Nanobody substitutions against a Salmonella enterica DUF4102 domain

The surface that the nanobody covers on the DUF4102 domain-containing protein of Salmonella enterica is formed mainly by β-strands, with loops at its margin. Nonpolar side chains lie there among several arginines. Every structure described here is a model, and every effect on binding comes from calculation rather than experiment.

The target sequence is: MCISSHGVYTFLADTKLRKAPGKKRDQIKVISDAHGLNVRLSTSGSITFFYRYRWNGKAARLTIGDYPTISLSHARERRQQFRSWLTEGLDPRRHVVAQ

The starting nanobody, of 120 residues, is: QVQLQESGGGLVQAGGSLRLSCAASGSTFGILEMGWYRQAPGKQRELVAAINSLGGTDYANSVKGRFTISRDNAANTVYLQMNSLKPEDTAVYYCNVLKISDTDRLEDYWGQGTQVTVSS

The two are predicted to dock like this:
């Protein structure tokens, strides 16, 4: 069995994103990367990265930006920054605004 | 709306095993993550294990190596295999589903809870 960086370790692959823009859908689709990074595929074909986390027990989301303007690698860098803030006890939603 | 059907709780001796199941039905599009939380008397509800739509998992440190979460995406069903159970695992276990609605709102759904009791 060959181990690849694609999908087997819950990582989103660039090849999947490159084929997605403009693709119409009957329903919204969400594809997860690792550690709270997600991409939302709209019914009209737009692609939006967001970070999902919990703050004081409540589910929270922070929009990062749209693909391809925001690359997958950039979205992952943002995710890592937000995870770091959570580890320090800072709410990414509020800390992003303060920066 | 999402409806959650939990099963598999009960009483077990320390060192034993249980398997929890939770099936999601209704408006199941947009599910980001399914998982299990637990709450012991007088404590805050805490994450036990979660699994996302690509199979990525997250575990509380206290259950790593003993508990395994898995998911049947076609059935929108999540399972928690709990091995080597300890008395400190005693709690009400809640299934959780987190989704994005068709109006782009984050929605959080909880089961009614199932009691897991681990006796010495």
């Amino acid at each position: 069995m060959c181990i690849s960086s694609h999908g087997v370790y819950t990582f989103l692959a660039d090849t999947k994103l490159r084929k997605a823009p403009g693709k119409k859908r009957d329903q919204i689709k969400v594809i997860s990367d690792a550690h709270g990074l997600n991409v939302r595929l709209s019914t009209s074909g737009s692609i939006t990265f967001f970070y999902r986390y919990r703050w004081n027990g409540k589910a929270a989301r922070l929009t990062i930006g749209d693909y391809p303007t925001i690359s997958l690698s950039h979205a992952r860098e943002r995710r890592q920054q937000f995870r770091s803030w959570l580890t320090e006890g800072l709410d990414p939603r509020r800390h992003v605004v303060a920066q | 709306q999402v409806q959650l059907q939990e099963s598999g709780g009960g009483l077990v001796q320390a060192g034993g095993s249980l398997r929890l199941s939770c099936a999601a039905s209704g408006s199941t599009f947009g599910i980001l993550e399914m998982g299990w939380y637990r709450q012991a008397p007088g404590k805050q509800r805490e994450l036990v294990a979660a699994i996302n739509s690509l199979g990525g998992t997250d575990y509380a440190n206290s259950v790593k190596g003993r508990f395994t979460i898995s998911r049947d995406n076609a059935a929108n069903t999540v399972y928690l295999q709990m091995n080597s159970l300890k008395p400190e695992d005693t709690a009400v276990y809640y299934c959780n589903v987190l989704k994005i609605s068709d109006t782009d709102r984050l929605e959080d759904y909880w089961g009614q809870g199932t009691q897991v009791t681990v006796s010495s």

Both chains are numbered sequentially, without an antibody numbering scheme. All substitutions are in the nanobody, and each mutant is built on and compared with the current lead, the best design up to that point. Initially, CDR1 lies against target Q27, V30, F50 and R52, and CDR2 against target S32. CDR3 reaches across target V30 and F50 to R40 and R61, and joins the framework in enclosing target R54.

I100Y, in CDR3, is predicted to bind much worse than the starting design. The isoleucine rests against target V30, F50 and R61, whereas the tyrosine mutant cannot be placed reliably on the target. A rigid ring with a polar tip probably fits poorly in this largely nonpolar site.

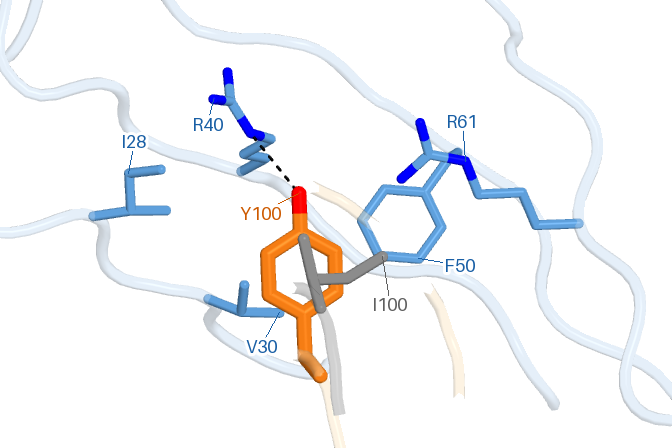
I100Y near target V30, F50 and R61, with the old side chain in gray, the new one in orange and target residues in blue. Dashes in these pictures mark polar contacts in a single prediction; only those that persist from model to model count as bonds in the text.

L32I+G56L+K99R is predicted to bind better and becomes the current lead. In CDR2, G56 has no consistent partner, but leucine there reaches target F11 and A34. In CDR1, I32 keeps the leucine's contact with target V30 and loses F50, while CDR3 position 99 makes no lasting contact as lysine or arginine. The added nonpolar contact at 56 is a plausible source of the gain, although no substitution is tested alone.

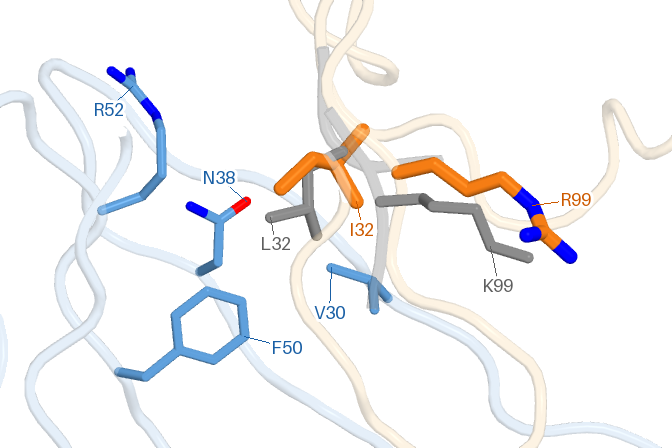
L32I and K99R, with target V30, N38, F50 and R52.

For I32L+L56R, the prediction is worse binding. The restored L32 touches target F50 and R52 as well as V30. R56 gives up target F11 and A34, instead lying against Y9 and hydrogen bonding to H35. Since position 32 gains contacts, the likelier cost is replacing leucine with a charged residue at a nonpolar patch.

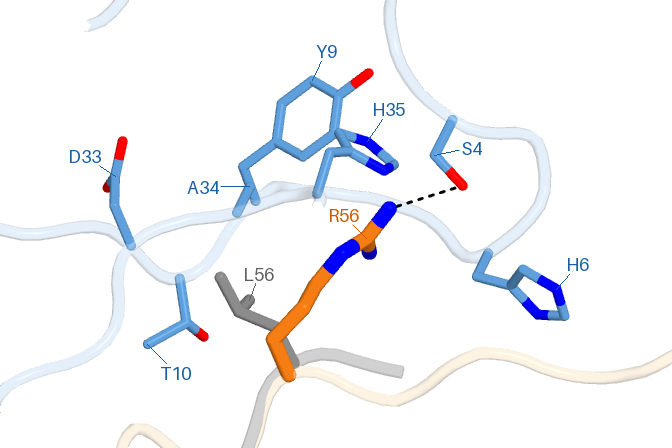
L56R, with target Y9, A34 and H35.

The mutant E33R+N52H+S53G is predicted to bind far worse, and its position on the target is uncertain. In the current lead, CDR1 residue E33 forms a salt bridge with target R52. In CDR2, N52 hydrogen bonds to the backbone of target D33, and S53 to target S32. All three interactions are at risk, and arginine at 33 would face a like charge, but their separate costs are unknown.

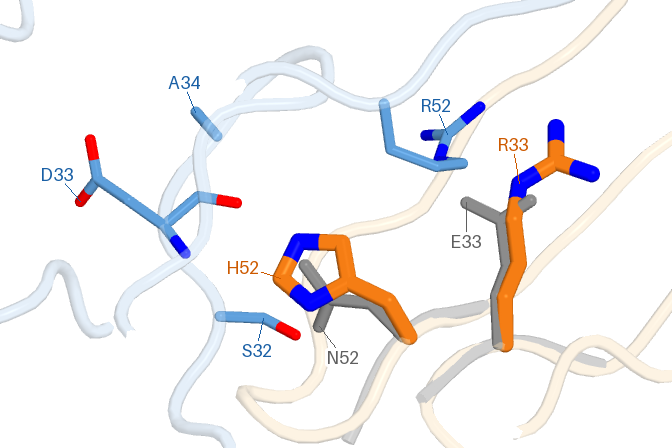
E33R and N52H, overlaid on the lead's pose, with target S32, D33 and R52.

L54A, in CDR2, is predicted to bind better and is carried forward. Alanine touches target F11 and S32 just as leucine does. Neighbouring S53 gains a hydrogen bond to the backbone of target S32, and the nanobody's D102 gains a backbone hydrogen bond to target R40, although framework W110 loses contact with target R54. The smaller side chain may let CDR2 settle closer to the target strand.

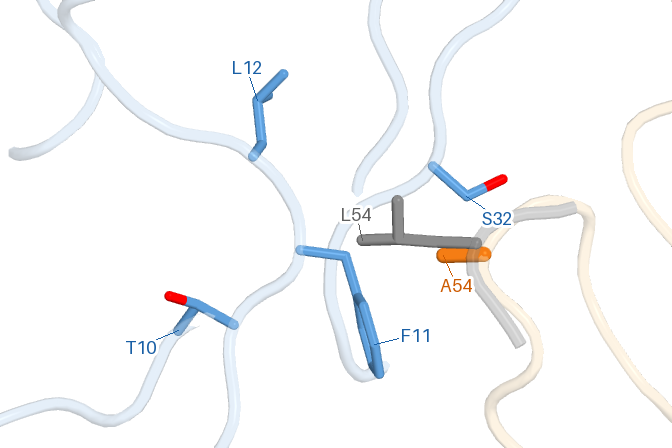
L54A, with target F11, L12 and S32.

With S53M+D104G, predicted binding is much worse. S53 hydrogen bonds to both the side chain and backbone of target S32, which methionine only grazes. In CDR3, D104 forms salt bridges with target R40 and R61, whereas glycine keeps only the backbone hydrogen bond to R61. Either loss of polar pairing could account for the decline.

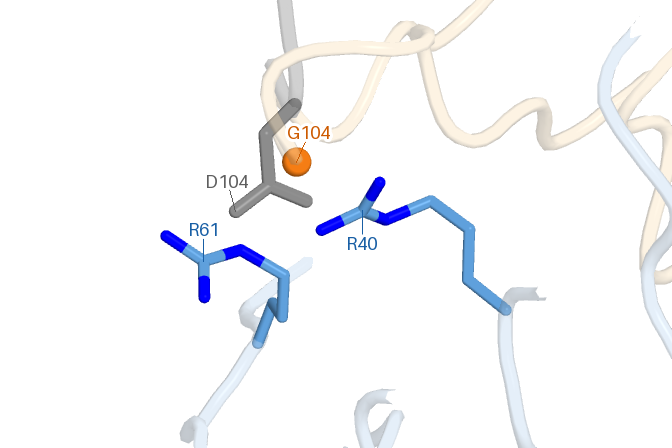
D104G, with target R40 and R61.

I31K+I32P+I100F is also predicted to bind far worse, with no dependable model of the complex. In the current lead, I31 of CDR1 merely brushes target V30, I32 lies against target F50 and R52, and I100 against target I28 and F50. Proline may distort CDR1, and phenylalanine may crowd the site as tyrosine appears to, but neither effect can be separated from that of the lysine.

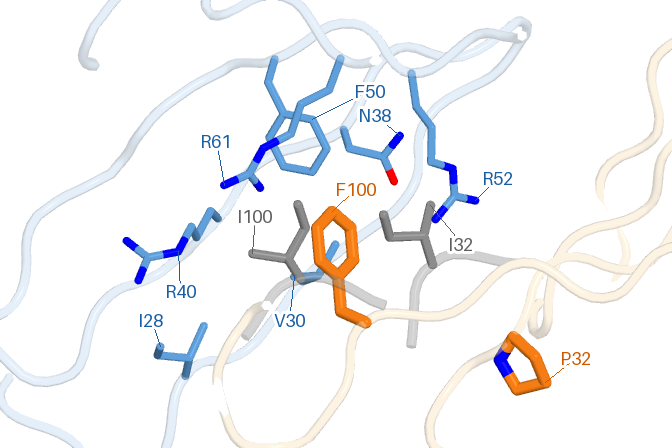
I100F and I32P, with target I28, V30, F50 and R52.

The CDR3 substitution L98G is predicted to bind worse. Leucine lies against target R52, and glycine scarcely reaches it. Elsewhere in the loop, I100 and S101 pick up contacts with target R40, and L106 with target R52, without making up the loss. Leucine probably helps by covering the arginine's hydrocarbon stem, and glycine may also loosen the loop.

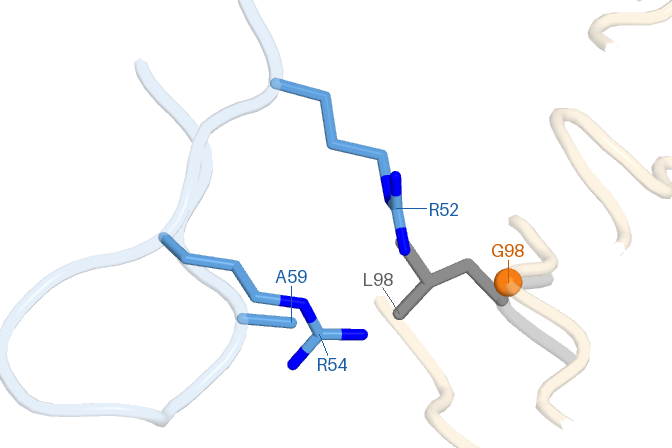
L98G, with target R52, R54 and A59.

Worse binding is predicted for I32L+N96Y. Leucine at 32 adds target V30 to the F50 and R52 contacts of isoleucine. At the base of CDR3, N96 hydrogen bonds to target R54, which tyrosine hardly touches. Framework Y37 also stops resting on that arginine, and D102 loses its backbone bond to target R40. Disruption around target R54 is a reasonable explanation, though I32L, now present in two poorer mutants, may contribute.

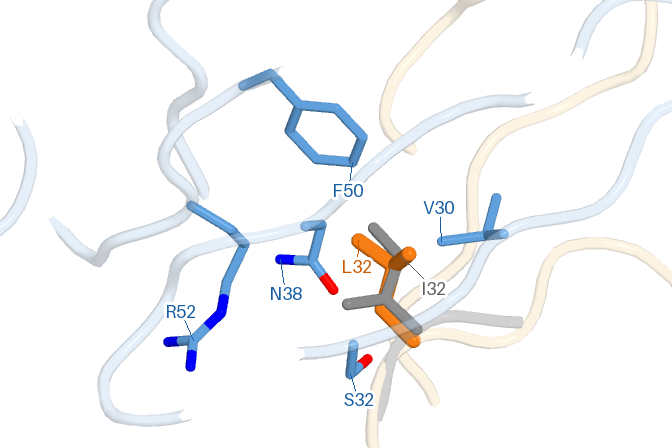
I32L, with target V30, F50 and R52.

E33Y is predicted to bind much worse. It removes the glutamate's salt bridge with target R52, and no reliable binding arrangement emerges. As a single substitution, it shows that the prediction depends heavily on position 33, probably because a bulky neutral ring cannot replace the carboxylate as the arginine's partner.

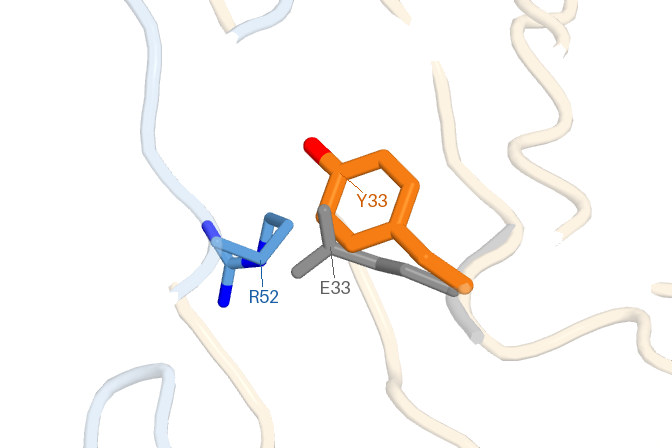
E33Y, overlaid on the lead's pose, with target R52.

N52T is predicted to bind worse. Threonine still touches target S32 but lacks the asparagine's hydrogen bond to the backbone of target D33. S53 loses its bond to the backbone of target S32, and A54 its contact with that residue, while I32 gains target V30. The longer amide of asparagine seems to hold this whole stretch of CDR2 in place.

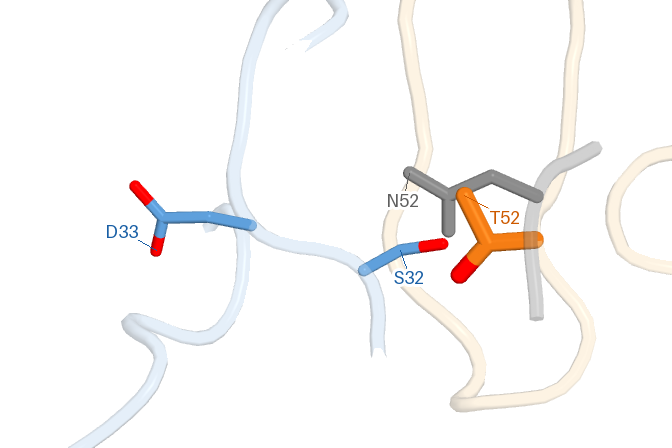
N52T, with target S32 and D33.

A54K+L98G is predicted to bind far worse. The contacts of A54 with target F11 and S32, and of L98 with target R52, give way to a complex that cannot be modelled with confidence. L98G alone is less damaging, so the lysine appears to add a penalty, consistent with position 54 favoring a small, uncharged side chain.

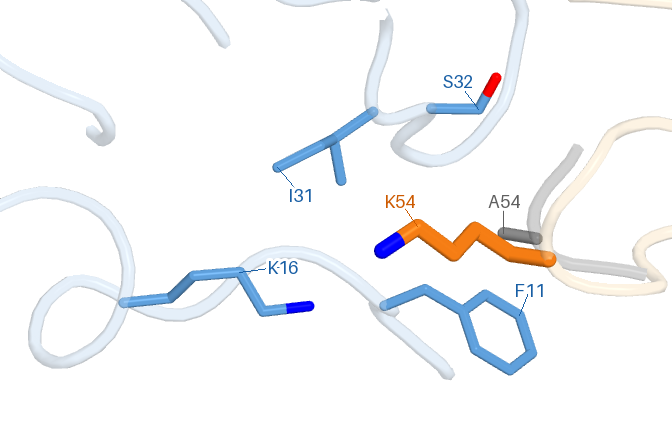
A54K, overlaid on the lead's pose, with target F11, K16 and S32.

For N96E+S101M, both in CDR3, the calculation predicts much worse binding. Glutamate replaces the asparagine's hydrogen bond to target R54 with a salt bridge, and methionine, like serine, only skims target I28 and R40. S53 loses its bond to the backbone of target S32, while I32, L98 and I100 gain contacts with target V30, A59 and R40, respectively. These changes do not explain so large a decline, but they show that a new salt bridge is no guarantee of improvement.

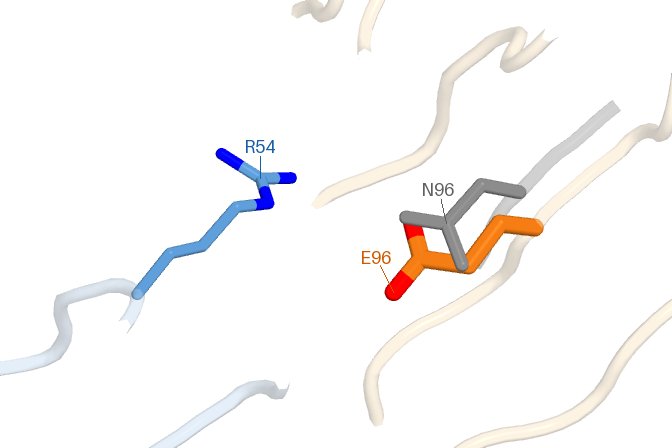
N96E, with target R54.

N96D+I100Y+L106M is predicted to bind far worse and has no well-defined placement. It alters three CDR3 contacts: N96 with target R54, I100 with target I28 and F50, and L106 with target A59, A60 and R61. I100Y is already highly damaging in the starting design, so little can be inferred about the aspartate or methionine.

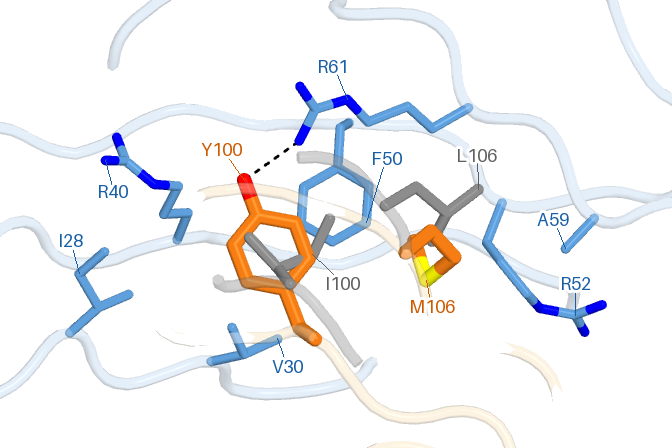
I100Y and L106M, with target I28, F50, A59 and R61.

Much worse binding is predicted for I32W+I100L. Both isoleucines lie against target F50 in the current lead, whereas the mutant's contacts cannot be established. Tryptophan adds considerable bulk while leucine only changes the branching, making crowding at 32 the more likely cause.

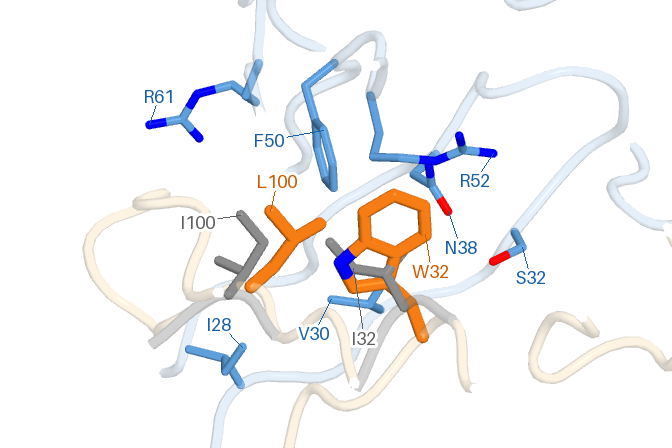
I32W and I100L, overlaid on the lead's pose, with target V30, F50 and R52.

E33I+N52T is predicted to bind far worse, again without a trustworthy model of the complex. Isoleucine cannot form the salt bridge to target R52, and threonine replaces the amide that bonds to the backbone of target D33. The decline exceeds that of N52T alone, reinforcing the case for an acid at 33.

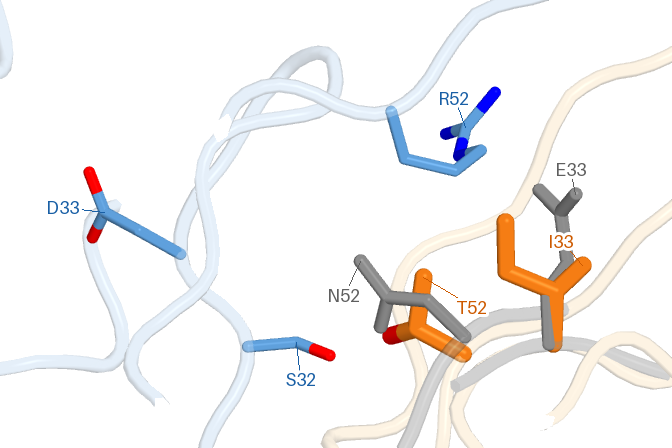
N52T and E33I, overlaid on the lead's pose, with target S32, D33 and R52.

D58R+I100L is predicted to bind better and becomes the current lead. L100 keeps the isoleucine's contacts with target I28 and F50 and adds V30 and R40. I32 gains target V30, S53 hydrogen bonds to that residue's backbone, and W110 returns to target R54. In CDR2, D58 has no regular partner, while R58 sits near the like charge of target R52, normally an unfavorable arrangement. The fuller fit of leucine is thus the more plausible benefit, although the two substitutions are not separated.

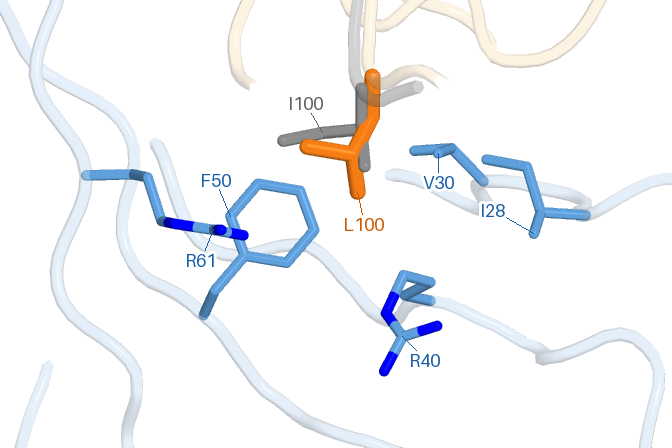
I100L, with target I28, V30, R40 and F50.

This mutant is the best design overall, carrying L32I, L54A, G56L, D58R, K99R and I100L. It has a confidently modelled interface and is predicted to bind far better than the starting nanobody.

Its sequence is: QVQLQESGGGLVQAGGSLRLSCAASGSTFGIIEMGWYRQAPGKQRELVAAINSAGLTRYANSVKGRFTISRDNAANTVYLQMNSLKPEDTAVYYCNVLRLSDTDRLEDYWGQGTQVTVSS

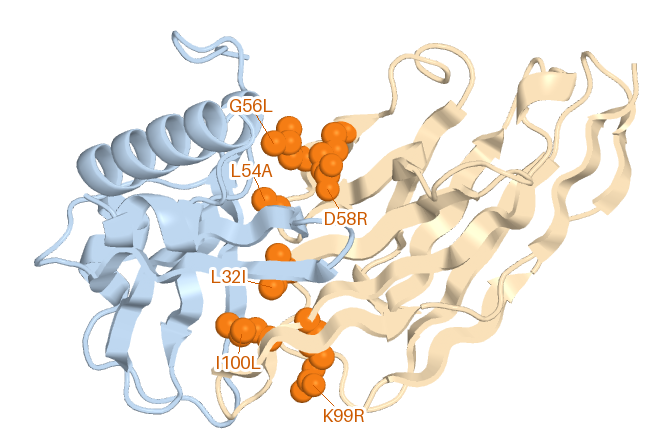
The final complex, with the target in pale blue, the nanobody in pale orange and side chains that differ from the start as orange spheres.

Against this target, the predictions favor a binder that pairs the arginines with well-placed acids and covers the nonpolar patches with medium-sized aliphatic side chains. The best-supported charge pair is nanobody E33 with target R52, flanked by L98. D104 pairs with target R40 and R61, while the neutral amide of N96 joins Y37, W110 and D108 around target R54. Isoleucine at 32 and leucine at 100 cover target V30 and F50, L56 covers target Y9, F11 and A34, and L106 covers target A59 to R61. Between these patches, CDR2 is best served by the hydrogen bonds of N52 and S53 and a small residue at 54.

The predictions most directly disfavor losing the acid at 33, tyrosine at 100, threonine at 52 and glycine at 98. With less certainty, because the evidence comes from combined substitutions, they also argue against tryptophan or proline at 32, long basic side chains at 54 or 56, and replacing S53, N96 or D104.